Researcher: The target is a BrnT family toxin from Paenibacillus. Its site is largely helical and acidic, with a small hydrophobic patch, and the binder is an 88-residue minibinder.

Target sequence: MFDDEEDLFIWDDHNIDHIARHGVLPDEAEEAFWDEDRLPFHAHSGHRGIIGATDEGRRLVVIFVKKEGNRIRVITARNAEADEKKLYNKRRSSR

Starting binder: SPEEIFAMMVEARRHTYKLKSKEDLRLAKRLASQIRKIHNSGGDPEEGIEELREIREVLRRDMRDPEQKRLLDELIDAVIEYLRRLMQ

Structure prediction before any mutation:
Amino acid sequence: MFDDEEDLFIWDDHNIDHIARHGVLPDEAEEAFWDEDRLPFHAHSGHRGIIGATDEGRRLVVIFVKKEGNRIRVITARNAEADEKKLYNKRRSSR
Amino acid sequence: SPEEIFAMMVEARRHTYKLKSKEDLRLAKRLASQIRKIHNSGGDPEEGIEELREIREVLRRDMRDPEQKRLLDELIDAVIEYLRRLMQ
Repeated sequence: MFDDEEDLFIWDDHNIDHIARHGVLPDEAEEAFWDEDRLPFHAHSGHRGIIGATDEGRRLVVIFVKKEGNRIRVITARNAEADEKKLYNKRRSSR
Repeated sequence: SPEEIFAMMVEARRHTYKLKSKEDLRLAKRLASQIRKIHNSGGDPEEGIEELREIREVLRRDMRDPEQKRLLDELIDAVIEYLRRLMQ
């Protein structure tokens, strides 16, 4: 079955290359975004963000903007830091 | 090298955003998933090569976009060569 999540994300060479510099694949950013336990937050830039886990358990911070048609453009994605992982873990345990 | 295989995973995904066919997209993502599996598993390189050859046959038969078909075919060559070097 074709997975509709691929139609939601806007990828181009710029954002693909940007997150690759942090060692992050587009597929990993998408997995973190769909994590049922993701922790949403507002970034200093004014963009929205999430802390989420990939299928392999890698915790990422994904910063994104919503576009027309409820599509998502990823601005950046990187490894979550220790304090961000603690926030993620605390939210999961309080659900 | 780990950096080399990571770049190949990026390349597989880069080709997907230009595809107009959902079937072409599905095939490209199947390749990307297989390359990622190879990177993550540490499994038998020869088995990985066989799986990539199977995906190549499907891509050559079914993928509609000729430019992306050519580029993904070249990418498969690069991954197979990477795996052969691991066997040495």

How do they meet?

Modeller: All structures and outcomes here are computed, with no binding measured. On binder helix 1, Phe6 and Met9 cover the patch around target Leu25, Tyr17 lies against target Trp11 and Ile16, and Arg13 and Arg14 pair with acids. Helix 2 adds salt bridges from Lys29 and Arg36. Each step alters the baseline, the best design so far.

Researcher: How do Met9 to Trp and Arg13 to Lys change affinity for the target?

Modeller: They probably lower it sharply, so the baseline stays. Met9 originally touches target Leu25, and Arg13 pairs with target Asp27 and Glu30. The variant has no reliable placement, so neither change can be singled out.

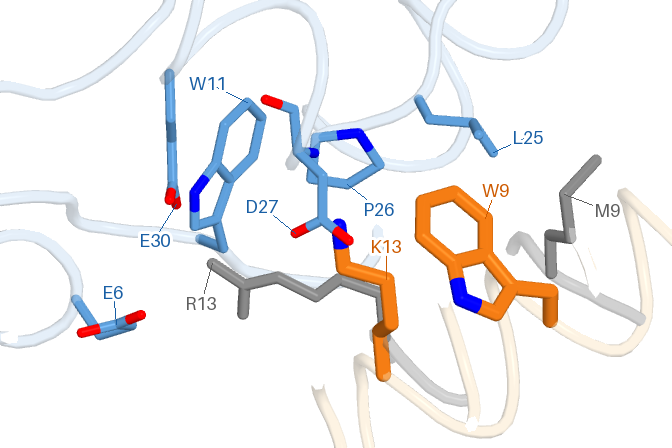
Arg13 to Lys and Met9 to Trp overlaid on the earlier pose, with old side chains gray, new ones orange and target residues, including Leu25, Asp27 and Glu30, blue. Dashes in these pictures mark polar contacts in a single prediction; the text follows the consensus of the predictions, so the two can differ.

Researcher: After Lys22 to Thr and Arg36 to Gly, does the binder attach better?

Modeller: No, it is predicted to attach less well, and both are dropped. Position 22 leaves target Phe2, position 36 loses its salt bridges to target Glu31 and Glu56, and the binder shifts. Removing positive charge plausibly suits this acidic surface poorly.

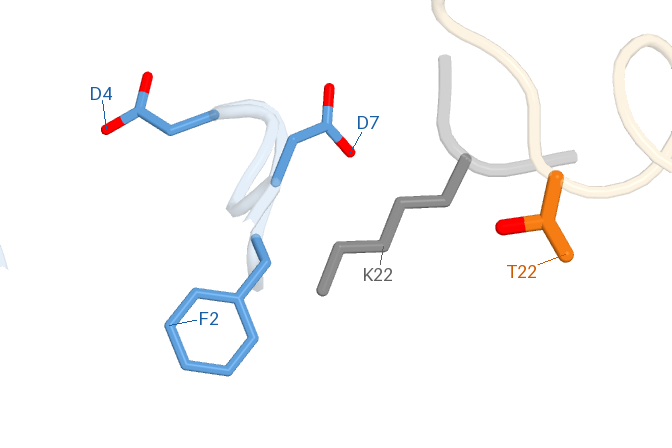
Lys22 to Thr, with target Phe2, Asp4 and Asp7.

Researcher: How do Leu25 to Lys and Lys29 to Arg look for binding?

Modeller: Promising: predicted binding improves, and both enter the baseline. Binder position 25 trades packing on target Phe2 for a glancing approach to Glu6 and Asp7. Arg29 keeps the bridge to target Glu6 and adds Asp27, perhaps because its broad charged group can span neighbouring acids.

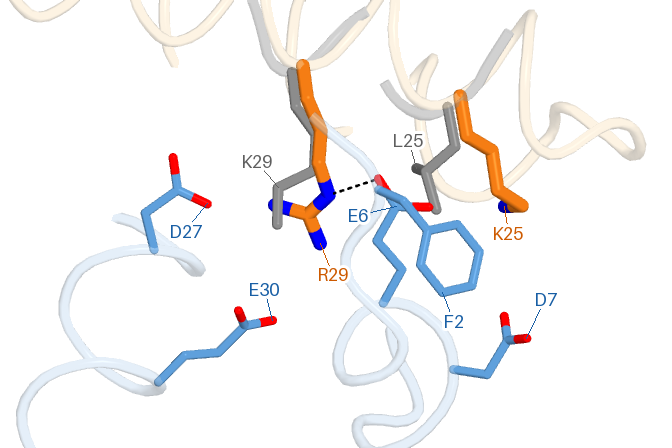
Lys29 to Arg and Leu25 to Lys, with target Phe2, Glu6, Asp7 and Asp27.

Researcher: Would Val10 to Ile with Arg36 to Gly hurt the binder's grip?

Modeller: Yes, it should weaken binding greatly, so neither is kept. In the baseline, Val10 grazes the hydrophobic patch and Arg36 bridges to target Glu31 and Glu56. The variant finds no convincing pose. Gly36 recurs in a loss, which casts suspicion on it without isolating it.

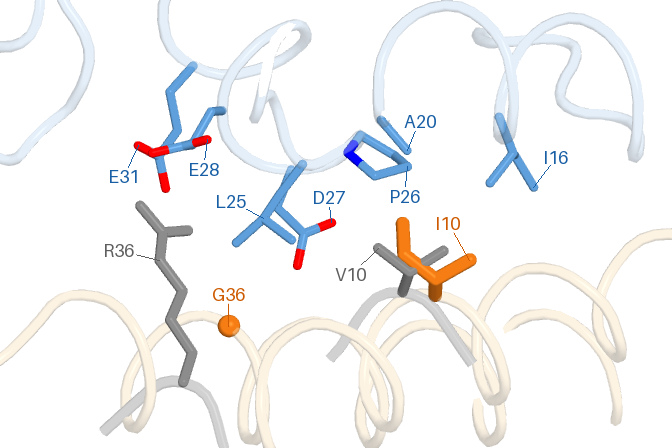
Val10 to Ile and Arg36 to Gly, with target Ala20, Leu25 and Glu31.

Researcher: What's the likely effect of Arg13 to Trp and Glu46 to Arg?

Modeller: Likely a gain in binding, and both carry forward. Position 13 gives up bridges to target Asp27 and Glu30 and lays a ring against Pro26 and Asp27, while binder Arg36 picks up that aspartate. Position 46, on helix 3, has no lasting contact either way, so Trp13 is the likelier cause.

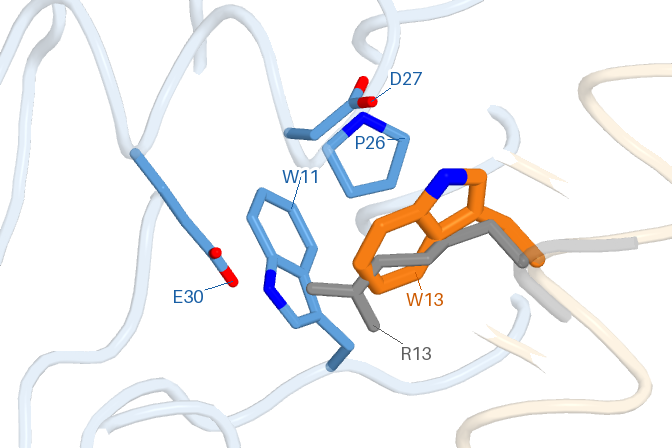
Arg13 to Trp, with target Pro26, Asp27 and Glu30.

Researcher: How do Glu11 to Gln and Lys22 to Arg change affinity?

Modeller: They probably raise it, and both join the baseline. Where Lys22 only brushes target Glu6, Arg22 packs against it and forms a salt bridge. Position 11 stays off the interface, although shedding a negative charge could also help near an acidic target.

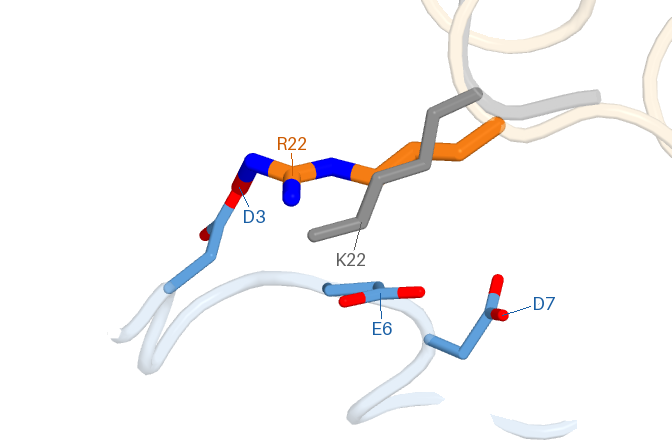
Lys22 to Arg, with target Asp3, Glu6 and Asp7.

Researcher: Could you say whether Phe6 to Arg and Val10 to Ile make the binder attach better?

Modeller: No, it is expected to attach far less well, and the baseline stands. Phe6 covers target Ala20, Gly23 and Leu25. Arg6 leaves Ala20 and reaches target Glu28, but sits near target Arg58, so lost packing and repulsion may outweigh the new bridge. Ile10 touches target Ala20 as valine does.

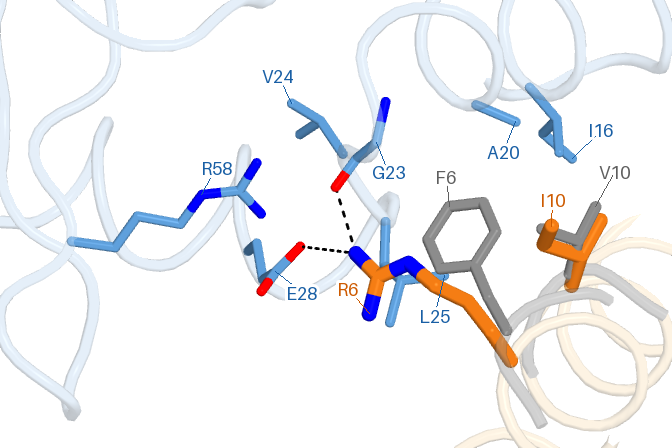
Phe6 to Arg and Val10 to Ile, with target Ala20, Leu25, Glu28 and Arg58.

Researcher: How do Arg22 to Lys and Ser33 to Thr look?

Modeller: Unremarkable, with predicted binding about unchanged, so neither is adopted. The salt bridge from position 22 moves from target Glu6 to Asp4, and Thr33 turns a faint contact with target Asp27 into a hydrogen bond. These effects may be small or may cancel.

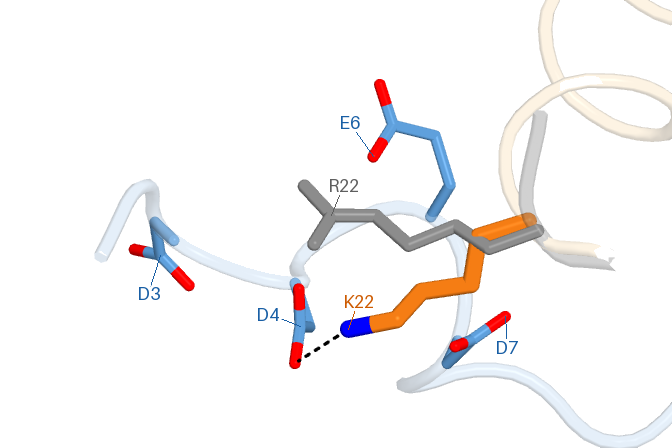
Arg22 to Lys, with target Asp4 and Glu6.

Researcher: Would Met9 to Trp with Tyr17 to Lys hurt the grip?

Modeller: Yes, modelled binding weakens severely, and both are discarded. Met9 rests on target Leu25 and Tyr17 on target Trp11, Asp12, Asp13 and Ile16, but the variant cannot be placed with confidence. Crowding at position 9 or loss of the ring at 17 could be responsible.

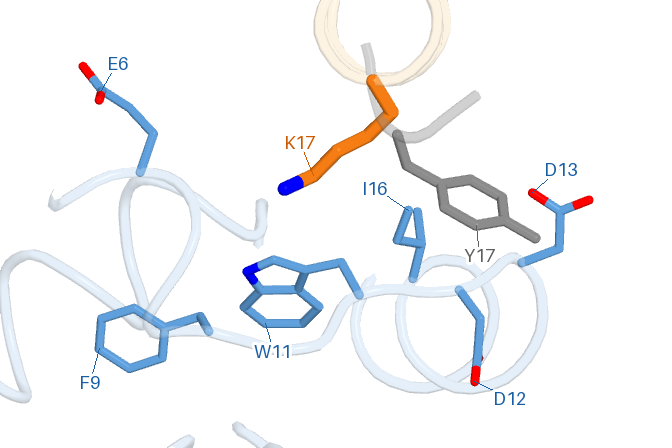
Tyr17 to Lys, with target Trp11, Asp12, Asp13 and Ile16.

Researcher: What's the likely effect of Phe6 to Tyr and Trp13 to Arg?

Modeller: Likely a large loss in binding, leaving the baseline as it is. The original rings cover target Ala20, Gly23 and Leu25 through Asp27, while the variant has no dependable pose. Earlier designs dock with Arg13, which suggests that the hydrophobic patch tolerates tyrosine's hydroxyl poorly.

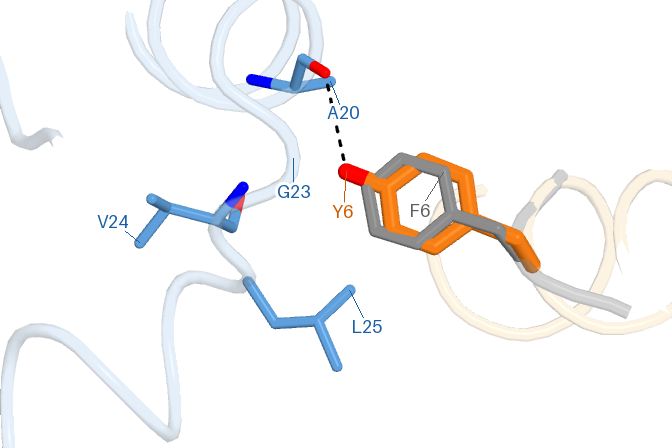
Phe6 to Tyr, with target Ala20, Gly23, Val24 and Leu25.

Researcher: How do Phe6 to Ser and Trp13 to Phe change affinity?

Modeller: They probably lower it greatly, and neither stays. Ser6 loses hold of the target, and in a different pose Phe13 moves from target Pro26 and Asp27 onto the patch Phe6 vacates. That patch seems to attract a phenyl ring even at the cost of rearranging the interface.

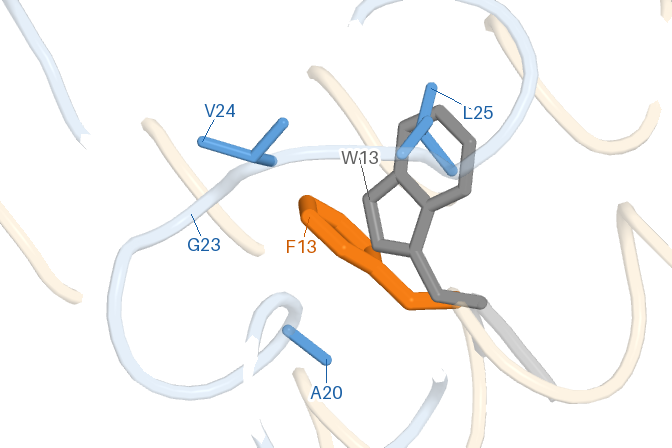
Trp13 to Phe, with the old binder overlaid on the new pose beside target Ala20, Gly23, Val24 and Leu25.

Researcher: After Phe6 to Met and Arg14 to Tyr, does the binder attach better?

Modeller: No, predicted attachment is much weaker, so the baseline holds. Met6 fails to keep the ring's contacts, and binder Val10 comes off target Ala20. Tyr14 exchanges a salt bridge with target Asp17 for packing on Ile16. Hydrophobicity alone may be insufficient at position 6, though the lost bridge could matter too.

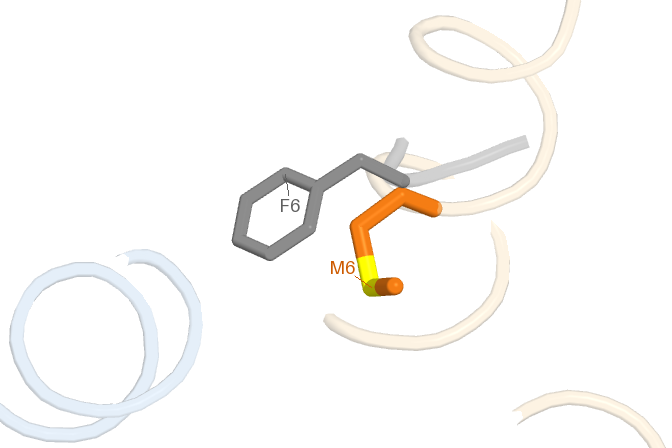
Phe6 to Met, with the old binder overlaid on the new pose and no target residue near enough to draw.

Researcher: How do His15 to Tyr and Arg26 to His look for binding?

Modeller: Promising: computed binding improves, making this the baseline. Unlike Arg26, His26 packs against target Glu6 and hydrogen bonds to it. Position 15 makes no stable contact before or after, yet binder Trp13, Arg14 and Tyr17 gain packing. A closer fit may outweigh the bridges lost from Arg22 to target Glu6 and from Lys25 to target Asp7.

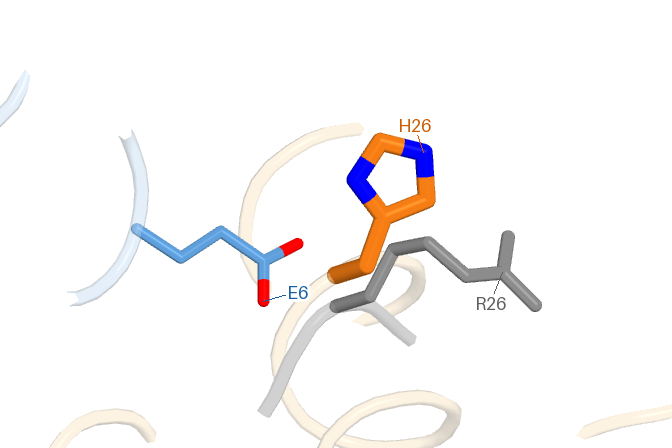
Arg26 to His, with target Glu6.

Researcher: Would Trp13 to Phe with His26 to Asn hurt the grip?

Modeller: Yes, it should weaken binding greatly, and both are dropped. Asn26 loses target Glu6. Phe13 again leaves target Pro26 and Asp27 for the patch around Gly23, and binder Phe6 is displaced as the pose shifts. Tryptophan may help keep the helix in register.

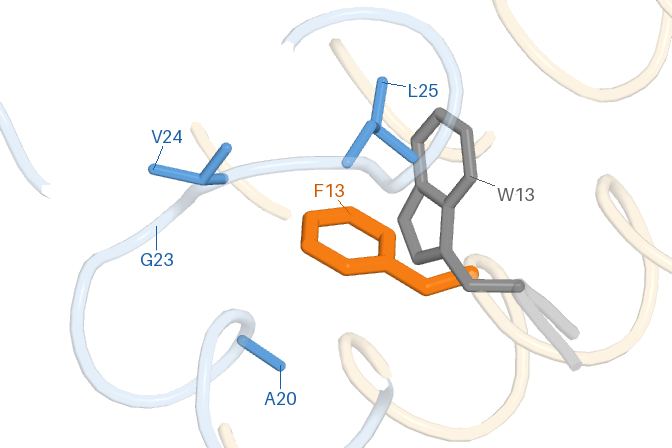
Trp13 to Phe, with the old binder overlaid on the new pose near target Ala20, Gly23, Val24 and Leu25.

Researcher: What's the likely effect of Arg29 to Glu and Ser33 to Asn?

Modeller: Likely a loss in binding, so neither is kept. Arg29 pairs with target Glu30 in this baseline, whereas Glu29 finds no partner. Asn33 preserves serine's hydrogen bond to target Asp27, making the charge reversal the more plausible cause.

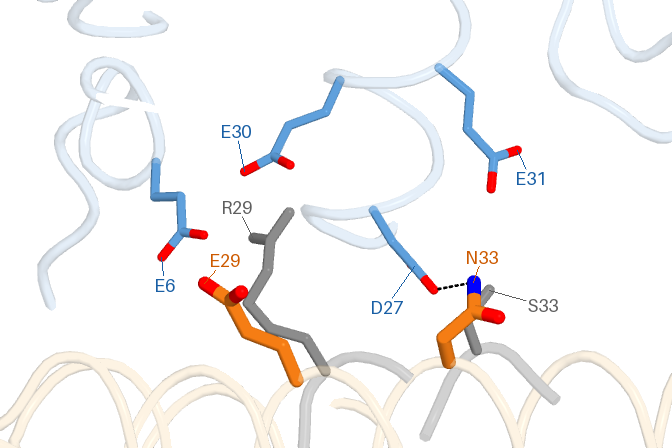
Ser33 to Asn and Arg29 to Glu, with target Asp27 and Glu30.

Researcher: How do Lys18 to Gly and Ser33 to Asp change affinity?

Modeller: They probably lower it steeply, and the baseline stays. Gly18 loses the bridge to target Asp13 and may loosen the helix. Asp33 replaces a hydrogen bond to target Asp27 with a neighbouring negative charge, and the binder shifts.

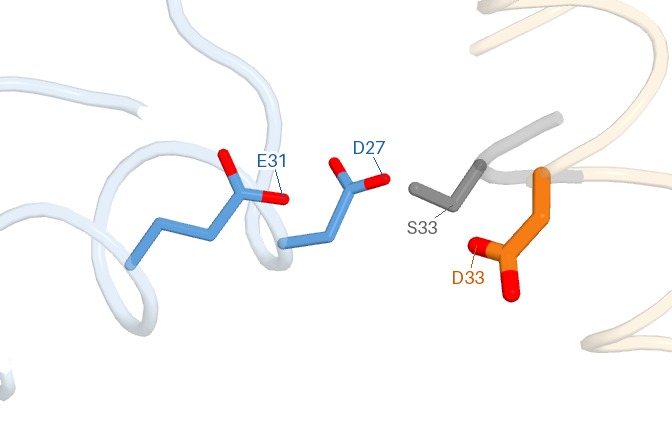
Ser33 to Asp, with target Asp27 and Glu31.

Researcher: Does the binder attach better after Lys25 to Arg and Arg36 to Met?

Modeller: No, it is predicted to attach far less well, and both are set aside. Arg25 firms a marginal contact with target Asp7 into a salt bridge. Met36 retains arginine's packing but loses its bridges to target Asp27, Glu28, Glu31 and Glu56, suggesting that this position needs the charge.

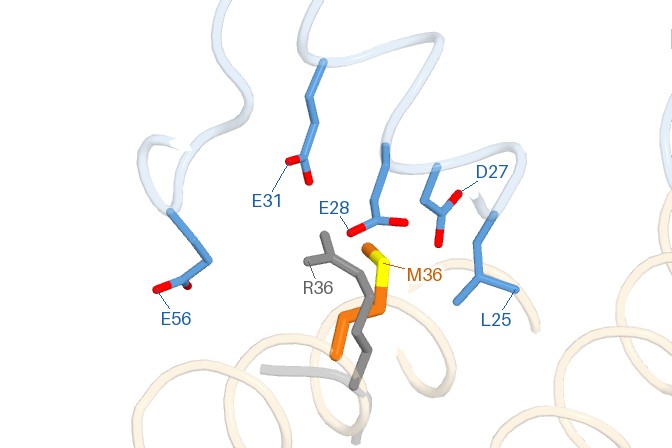
Arg36 to Met, with target Leu25, Asp27, Glu28, Glu31 and Glu56.

Researcher: How do Phe6 to His and Asn40 to Glu look?

Modeller: Poor; predicted binding deteriorates, so neither carries forward. The smaller, more polar His6 keeps target Ala20 but loses Gly23 and Leu25. Asn40 only skims target Glu56, while Glu40 brings a probably repulsive charge near both it and target Glu28.

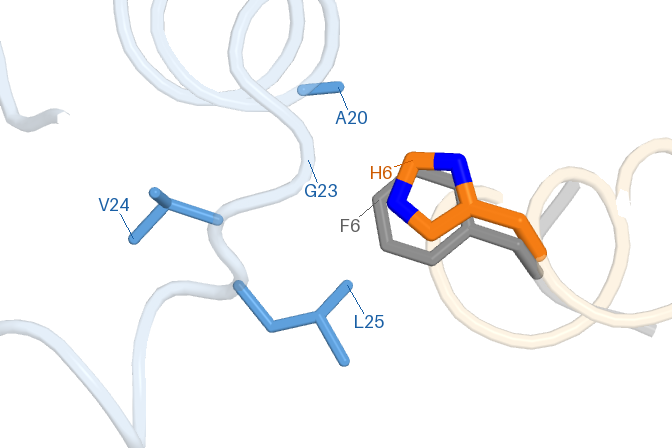
Phe6 to His, with target Ala20, Gly23 and Leu25.

Researcher: Would Phe6 to Arg with Arg14 to Glu hurt the grip?

Modeller: Yes, binding is expected to weaken greatly, and the baseline remains. The changes remove the ring from the hydrophobic patch and put an acid where Arg14 pairs with target Asp17. Either could be costly, but no trustworthy pose emerges to show how.

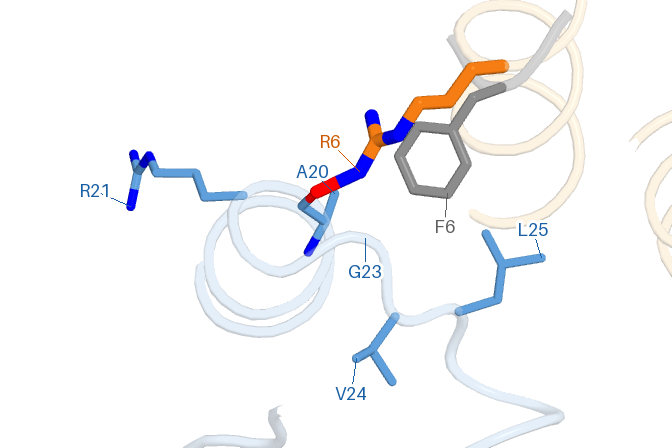
Phe6 to Arg, with target Ala20, Arg21, Gly23 and Leu25.

Researcher: Which design comes out best overall?

Modeller: The one from the step that introduces Tyr15 and His26. It also carries Gln11, Trp13, Arg22, Lys25, Arg29 and Arg46. Its interface is confidently modelled, and its predicted binding is far better than the starting design's.

Final binder: SPEEIFAMMVQAWRYTYKLKSREDKHLARRLASQIRKIHNSGGDPREGIEELREIREVLRRDMRDPEQKRLLDELIDAVIEYLRRLMQ

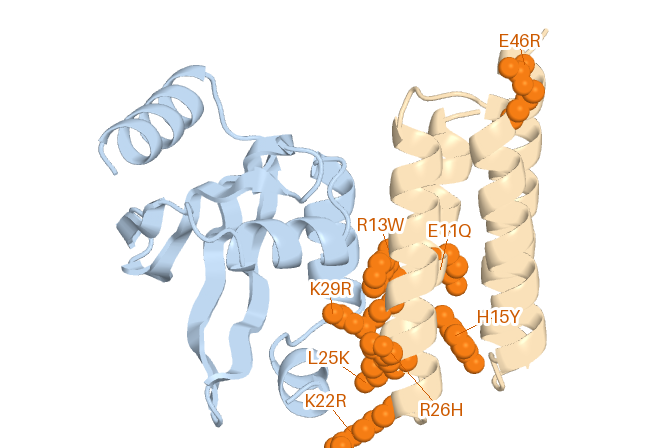
The final complex, with the target pale blue, the binder pale orange and side chains that differ from the start as orange spheres.

Researcher: What does this target want from a binder?

Modeller: The predictions favor a hydrophobic face on helix 1, flanked by positive charge. Phe6 covers target Ala20, Gly23 and Leu25, supported by binder Met9 and Val10. Trp13 supplies a large ring over target Leu25 through Asp27, and Tyr17 another against target Trp11, Ile16 and Pro26. Arg14 and Lys18 pair with target Asp17 and Asp13.

On helix 2, they favor Arg36 amid target Asp27, Glu28, Glu31 and Glu56. Arg22 meets target Asp3, Arg29 meets target Glu30, and Lys37 meets target Glu31 and Asp55. Compact hydrogen bonders also fit, with His26 at target Glu6 and Ser33 at target Asp27.

They argue against replacing Phe6, putting Trp at 9 or Phe at 13, removing the charge at 36, or placing acids at binder positions 14, 29, 33 and 40. Because every step pairs its changes, these preferences for single positions remain inferences.